Interviewer: The starting design is a nanobody against a DUF559 domain-containing protein from Flavobacteriia.

Nanobody sequence: QVQLQESGGGLVQAGGSLRLSCTTSGRTDLIQLISWFRQAPGEEREFVGAIELDSGSLYYADSVKGRFTISRDNAKNTFYLQMNSLKTEDTAVYYCAALWSNPYDLDDVSIYWGQGTQVTVSS

Target sequence: MWKGAPASNFGLARQLRVRLTAAELLMWDKLKNKQFKGYKFRRQHPIHKFIVDFYCHELKLIIEIDGKYHDAEEQQIEDFKRSELLQFQGLHEIRFNNEEIINDIDLVLKKLTGLINSLPQP

Folding the sequences together gives this model.
Amino acid sequence: MWKGAPASNFGLARQLRVRLTAAELLMWDKLKNKQFKGYKFRRQHPIHKFIVDFYCHELKLIIEIDGKYHDAEEQQIEDFKRSELLQFQGLHEIRFNNEEIINDIDLVLKKLTGLINSLPQP
Amino acid sequence: QVQLQESGGGLVQAGGSLRLSCTTSGRTDLIQLISWFRQAPGEEREFVGAIELDSGSLYYADSVKGRFTISRDNAKNTFYLQMNSLKTEDTAVYYCAALWSNPYDLDDVSIYWGQGTQVTVSS
Repeated sequence: MWKGAPASNFGLARQLRVRLTAAELLMWDKLKNKQFKGYKFRRQHPIHKFIVDFYCHELKLIIEIDGKYHDAEEQQIEDFKRSELLQFQGLHEIRFNNEEIINDIDLVLKKLTGLINSLPQP
Repeated sequence: QVQLQESGGGLVQAGGSLRLSCTTSGRTDLIQLISWFRQAPGEEREFVGAIELDSGSLYYADSVKGRFTISRDNAKNTFYLQMNSLKTEDTAVYYCAALWSNPYDLDDVSIYWGQGTQVTVSS
């Protein structure tokens, strides 16, 4: 049994800490429970000081959903530093915007399949 | 946990207009997205448009942009698809769907579908 301060606010803390957009929820609905090609994806996964939207360790693959913060200069600098750190670690990153996911999730899944087929086999 | 019912379908001549309604009930406070899809016989369901409930953001398939408009009436838990300049290619069963999410268990994400309403556009 999980004990202590985190357990006392587990459900509420998740609600306060994480607010997923409709695009993020729709993507997770397709990735959860290994249902996408048997790969295990994790959502809201920490890598260094960053939290990525979805991560599959077997593929070293990060999926990001863009569209919230690209206009701010501070955010752009942070995105650049993040991409450098991820690339240095040999992680693969693919980005989708909200419209791609909401309008045509099947095409998004096809693009993911294409990227995965281009990756080195484990 | 959520029920959806479409209404407003029917027969209309090309160039005409029709307004569909999607009435939601149940745990409607946790709906994140209302989408419209359509399906012609023998084809896969095709995305038409959507409204994200928190932001109000609207999404449309290219095939309906400028002709279809999504709106909502919060007081009635009802969402509308206004279809103008209808074409015979718009003939299909139209479905509304709700993306629902439990804020205390993010693995608990579901899509609920209505039963559909027939739209037939004659030339």

Numbering runs sequentially along each chain, with no antibody scheme. How does the nanobody sit?

Designer: All the structures and outcomes here are computational predictions about the interface, with nothing measured. The binder covers a mostly helical surface. In CDR1, Gln32 lies against target Leu25, and Leu33 against target Ala22 and Ile102. In CDR2, Glu52 meets target Ala22, while Tyr59 covers target Asn98, Glu99 and Ile102. Framework residues Phe47, Tyr60 and Lys65 also engage the stretch from target Glu99 to Asn103. CDR3 runs along the target from Leu20 to Lys32 and reaches its Arg43.

Interviewer: With that as our template, the best design so far, what does p.Ser101Val do?

Designer: Ser101 in CDR3 rests against target Leu25. The change is predicted to be neutral, so the template stays. Valine meets the same leucine, while binder Leu106 loses contact with target Arg43 and binder Asp107 loses a backbone hydrogen bond to target Lys32. Those losses may offset any hydrophobic gain.

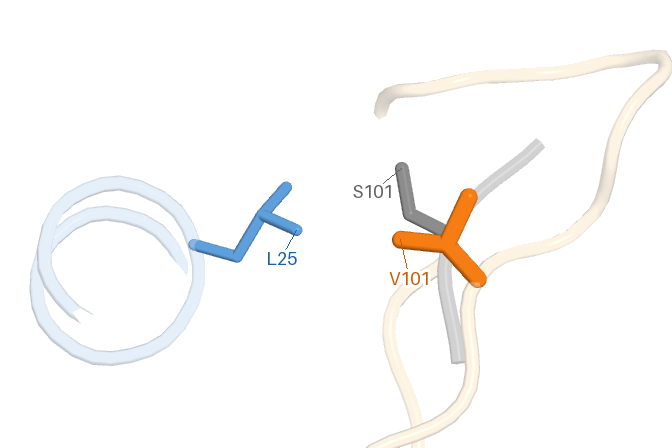
The change p.Ser101Val is shown beside target Leu25, with the old side chain gray, the new one orange and the target residue blue. In every panel, a dashed line is a polar contact in that particular model; only those that persist from model to model count as bonds in the text.

Interviewer: What about p.Gln32Ala?

Designer: This CDR1 glutamine also leans on target Leu25. The design is a better predicted binder and becomes the template. Alanine only grazes target Ala22 and Leu25, so the benefit probably comes from removing a long polar side chain from a tight, nonpolar spot.

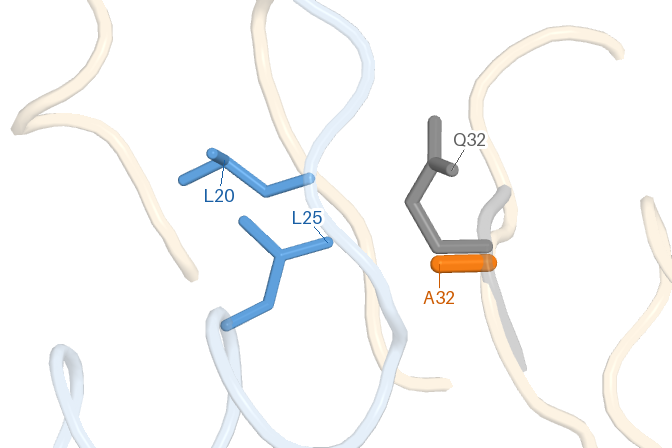
The change p.Gln32Ala is shown with target Leu20 and Leu25.

Interviewer: How does p.Leu106Ile fare?

Designer: In the template, Leu106 of CDR3 lies against target Arg43. Predicted binding is about the same, and leucine is kept. Isoleucine preserves that contact and adds a backbone hydrogen bond to target Trp28, which suggests that either branching pattern fits.

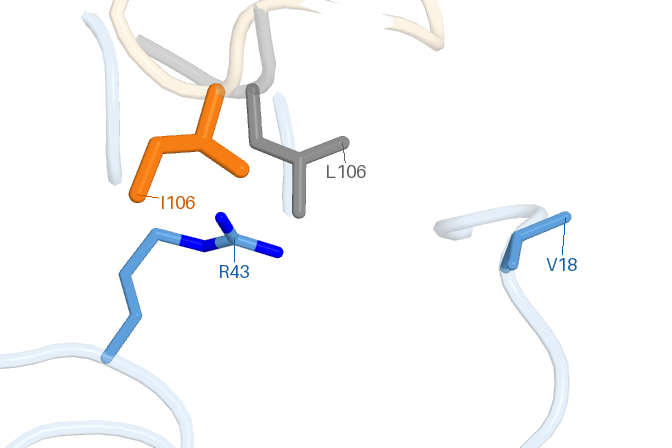
Target Val18 and Arg43 appear alongside p.Leu106Ile.

Interviewer: And the opposite swap further along CDR3, p.Ile111Leu?

Designer: Ile111 just brushes target Leu26 and Asp29. This change is predicted to be neutral and is not carried forward. Leucine skims those residues and target Lys30, probably too lightly for its shape to matter.

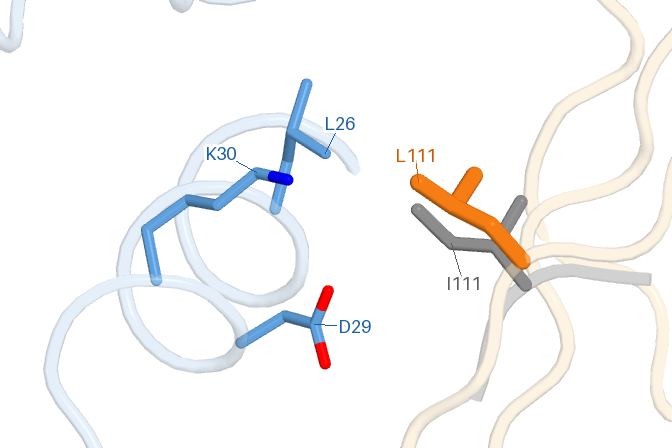
The change p.Ile111Leu is drawn with target Leu26, Asp29 and Lys30.

Interviewer: What happens with p.Ser101Asp and p.Val109Ile together?

Designer: Both are in CDR3. Ser101 touches target Leu25, while Val109 sits against target Asp29 and makes a backbone hydrogen bond to target Lys32. The design is a far poorer predicted binder, so neither change is kept. It has no reliable placement from which to read new contacts. A charge beside a leucine could be costly, or isoleucine could crowd the helix, but the pair does not separate these explanations.

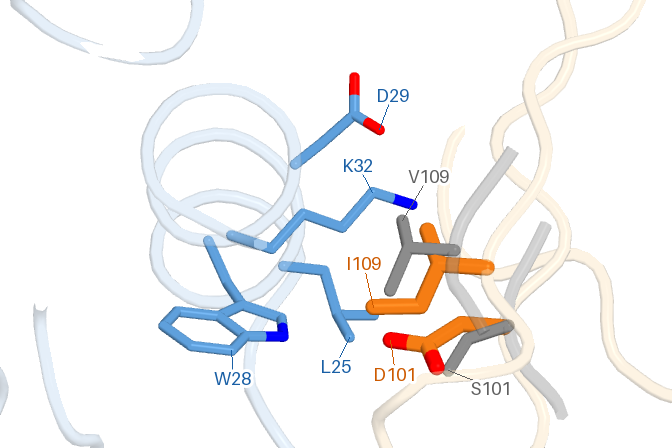
The changes p.Ser101Asp and p.Val109Ile are laid onto the template's pose, with target Leu25, Trp28, Asp29 and Lys32.

Interviewer: How about p.Tyr59Arg with p.Leu106Ile?

Designer: Tyr59 in CDR2 spans target Asn98, Glu99 and Ile102, and binder Leu106 meets target Arg43. The combination is predicted to be strongly deleterious, and the template stands. The binder's position on the target becomes uncertain. Since p.Leu106Ile is neutral alone, suspicion falls on the arginine, though the changes could interact.

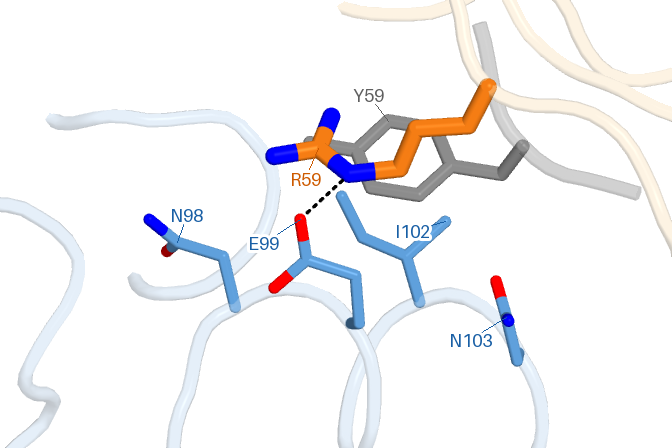
The change p.Tyr59Arg is shown with target Asn98, Glu99, Ile102 and Asn103.

Interviewer: What comes of pairing p.Leu99Lys with p.Leu106Val?

Designer: Within CDR3, Leu99 nestles against target Ala22, Leu25 and Leu26, and Leu106 against target Arg43. This is a much poorer predicted binder, and both leucines stay. No dependable arrangement of the complex emerges. Burying a charged lysine in a hydrophobic patch is a plausible cause, but the shorter valine may contribute too.

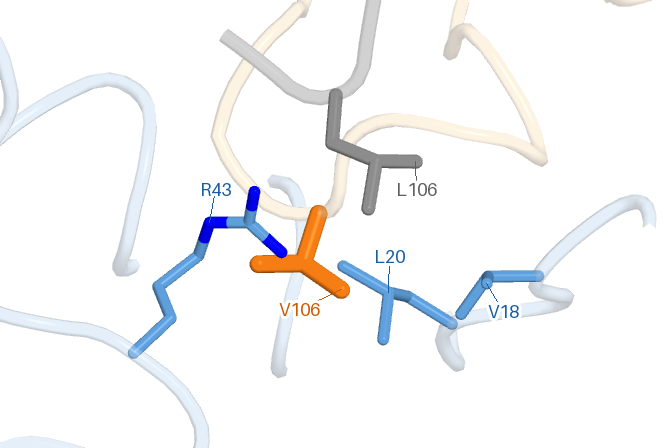
The change p.Leu106Val is laid onto the template's pose beside target Val18, Leu20 and Arg43.

Interviewer: What does p.Glu52Arg do in CDR2?

Designer: Glu52 touches target Ala22 and hydrogen-bonds to its backbone. The change is predicted to be severely deleterious, so glutamate remains. The new contacts cannot be assigned with confidence. Glutamate can accept a hydrogen bond from a backbone amide, whereas arginine is a longer, positively charged donor, so it probably suits neither the bond nor the space.

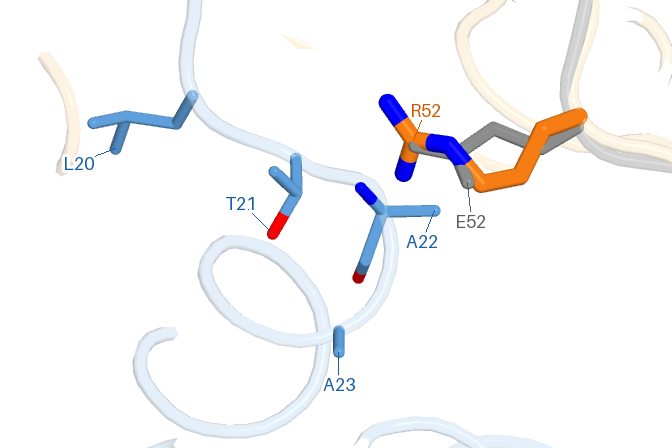
The change p.Glu52Arg is laid onto the template's pose, with target Leu20, Thr21, Ala22 and Ala23.

Interviewer: And p.Asp107Ala?

Designer: Asp107 in CDR3 has a hydrogen bond to target Trp28 and a backbone hydrogen bond to target Lys32. The prediction is neutral, leaving the template as it is. Alanine loses those bonds and keeps only a faint contact with target Lys32. They may be worth little overall, because polar groups give up bonds to water when they pair at an interface.

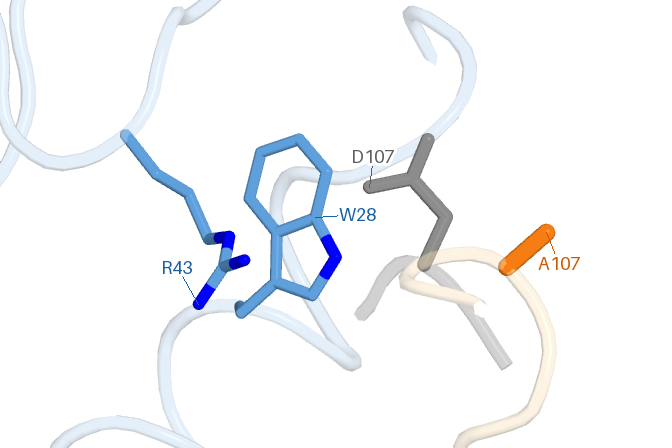
Target Trp28 and Arg43 are drawn around p.Asp107Ala.

Interviewer: What about p.Tyr59Arg by itself?

Designer: It again replaces the ring lying over target Asn98, Glu99 and Ile102. The result is a far poorer predicted binder, and tyrosine is retained. The complex has no trustworthy geometry, so this change is enough to explain the loss seen alongside p.Leu106Ile. A flexible, charged chain probably cannot replace a broad aromatic face on that helix.

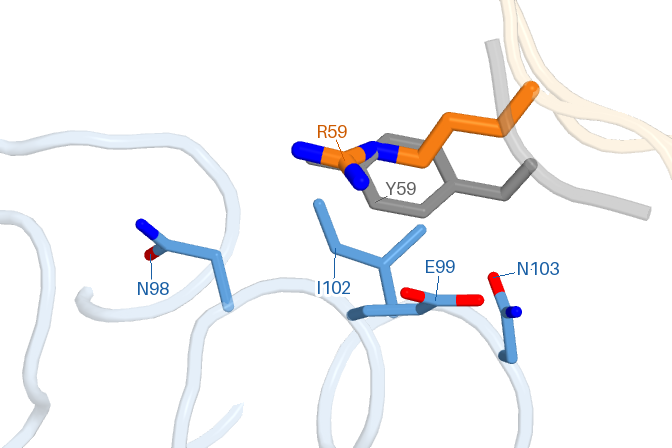
The single change p.Tyr59Arg appears with target Asn98, Glu99, Ile102 and Asn103.

Interviewer: How do p.Leu30Tyr and p.Tyr59Leu fare together?

Designer: Leu30 in CDR1 hardly reaches target Arg17, while binder Tyr59 covers target Asn98, Glu99 and Ile102. The pair is predicted to be highly deleterious and is set aside. There is no convincing bound position. The loss fits the idea that position 59 needs tyrosine's shape as well as its hydrophobicity, although the new ring at position 30 could also be responsible.

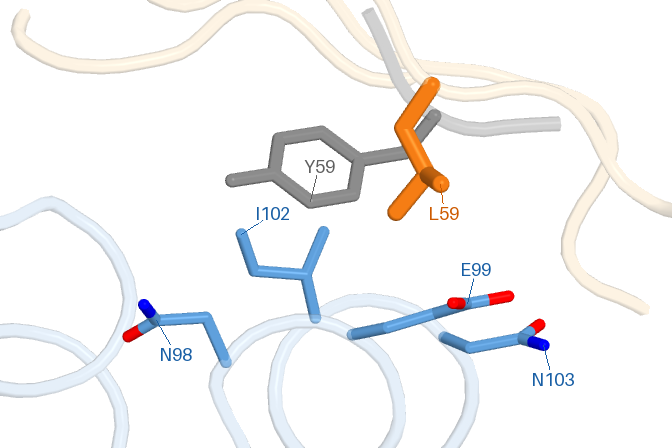
The change p.Tyr59Leu is shown with target Asn98, Glu99, Ile102 and Asn103.

Interviewer: What is the effect of p.Ala32His?

Designer: Ala32 in CDR1 makes only glancing contact with target Ala22 and Leu25. Histidine gives a poorer predicted binder, so alanine stays. The ring presses against target Leu25, as glutamine does in the starting design. Both larger, polar residues touch more and fare worse, suggesting that this spot prefers something small and nonpolar.

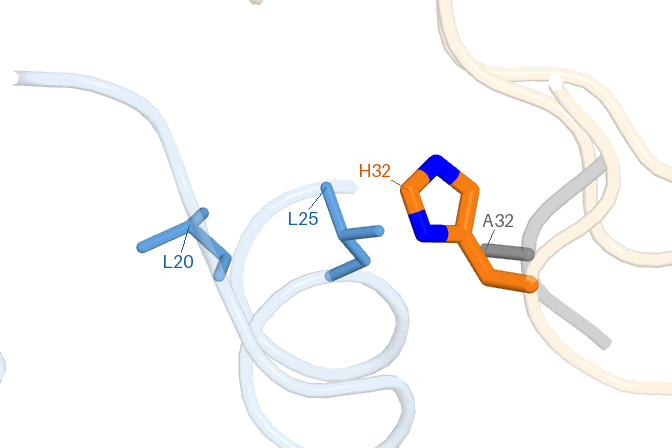
Target Leu20 and Leu25 are shown beside p.Ala32His.

Interviewer: And p.Asp105Asn?

Designer: Asp105 in CDR3 has no consistent contact with the target. The change is predicted to be neutral and is not adopted. Asparagine finds no partner either, so the charge here seems to matter little.

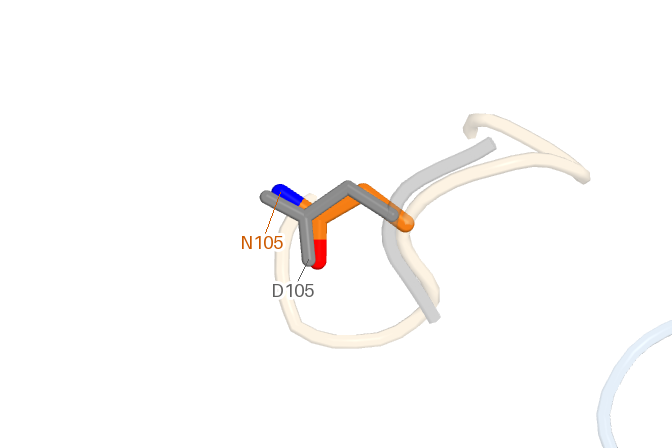
The change p.Asp105Asn is shown with no target residue close enough to draw.

Interviewer: What happens when p.Ser101Val is combined with p.Tyr104Asp?

Designer: In CDR3, Ser101 rests on target Leu25 and Tyr104 grazes target Arg14. Together the changes are predicted to be beneficial, and both enter the template. Val101 keeps the contact with target Leu25, while Asp104 has no stable partner. Binder Leu106 trades its packing against target Arg43 for a backbone hydrogen bond to it, and binder Asp107 moves its backbone hydrogen bond from target Lys32 to Trp28. The loop may therefore settle more favorably. Valine alone is neutral in the starting design, but that background differs and p.Tyr104Asp never appears alone, so the credit belongs to the pair.

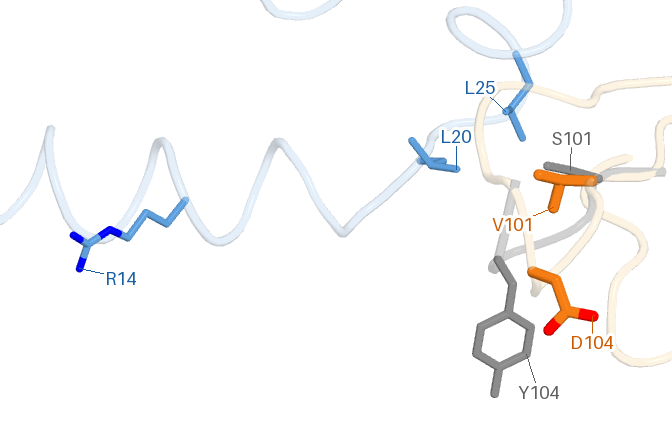
The changes p.Ser101Val and p.Tyr104Asp are drawn with target Arg14, Leu20 and Leu25.

Interviewer: How does p.Asp107Leu do on this template?

Designer: Asp107 now lies against target Trp28, makes a backbone hydrogen bond to it, and forms a salt bridge with target Arg43. The design is a much poorer predicted binder, so aspartate stays. Leucine keeps the Trp28 contacts and touches Arg43, but the salt bridge disappears, as does binder Leu106's backbone hydrogen bond to that arginine. Alanine is tolerated here in an earlier template, so lost charge may not be the whole explanation. A bulky hydrophobic group may disturb the loop beside the arginine, or the salt bridge may matter more in this template.

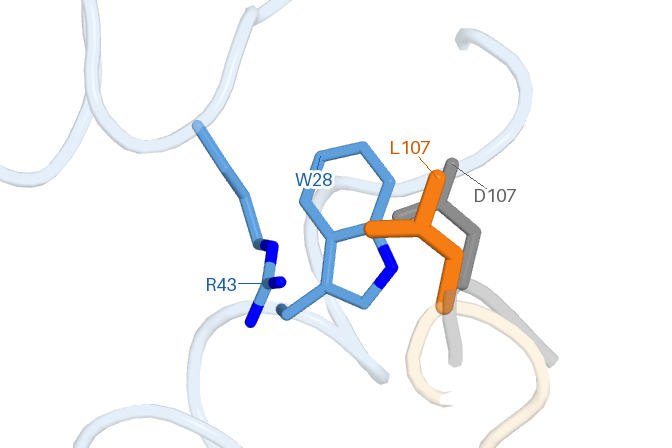
The change p.Asp107Leu is shown with target Trp28 and Arg43, with the template laid onto the new pose.

Interviewer: What about p.Asp54Ser?

Designer: Asp54 in CDR2 makes no lasting contact with the target. Serine yields a better predicted binder, which becomes the template. It has no regular target partner either, so the contacts do not explain the gain.

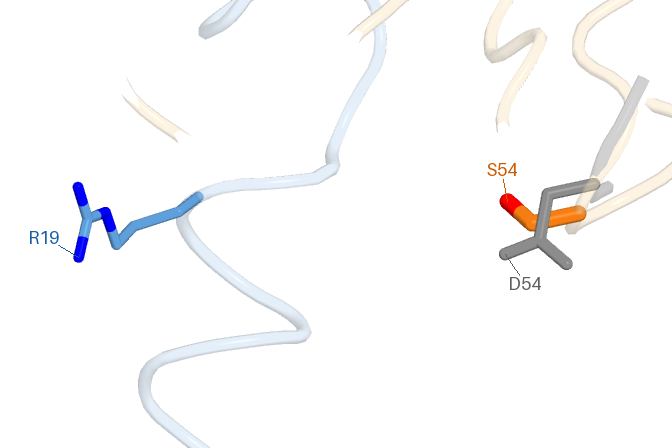
The change p.Asp54Ser is shown with target Arg19.

Interviewer: Which design ranks best overall?

Designer: The one carrying p.Gln32Ala, p.Asp54Ser, p.Ser101Val and p.Tyr104Asp. It is a far better predicted binder than the starting design, and its interface is modelled with confidence.

Its sequence is: QVQLQESGGGLVQAGGSLRLSCTTSGRTDLIALISWFRQAPGEEREFVGAIELSSGSLYYADSVKGRFTISRDNAKNTFYLQMNSLKTEDTAVYYCAALWVNPDDLDDVSIYWGQGTQVTVSS

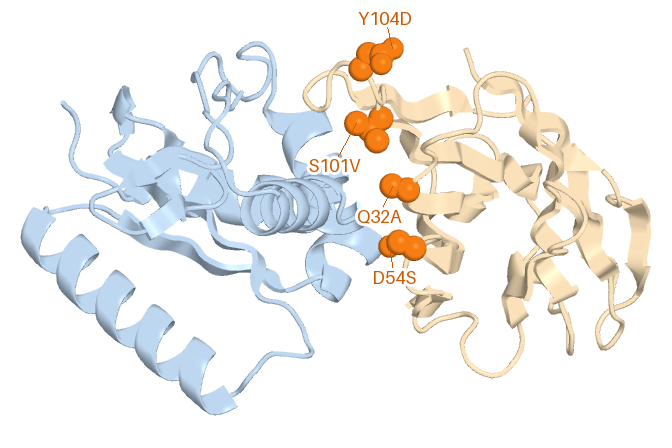
The whole final complex has the target in pale blue and the binder in pale orange, with side chains that differ from the start as orange spheres.

Interviewer: So what does this target want from a binder?

Designer: The predictions favor hydrophobic cover for target Ala22, Leu25, Leu26 and Ile102, supplied by binder Leu33, Phe47, Leu99, Val101 and Val109, with a small alanine at position 32. In CDR2, they favor tyrosine at 59 across the target helix bearing Ile102, and glutamate at 52 to bond with the backbone of target Ala22. Backbone hydrogen bonds tie CDR3 to target Trp28, Lys32 and Arg43, and in that arrangement aspartate suits binder position 107, next to the arginine. Serine at 54 is also favored, as is aspartate at 104 together with Val101, although neither Ser54 nor Asp104 holds a target contact.

They argue against arginine at binder position 52 or 59, glutamine or histidine at 32, and leucine at 107. Lysine at 99, aspartate at 101 and leucine at 59 also look risky, though that evidence comes only from paired changes. Broadly, the modelled interface favors keeping charge off the hydrophobic patch and matching each side chain to the space available, since more contact is not always better.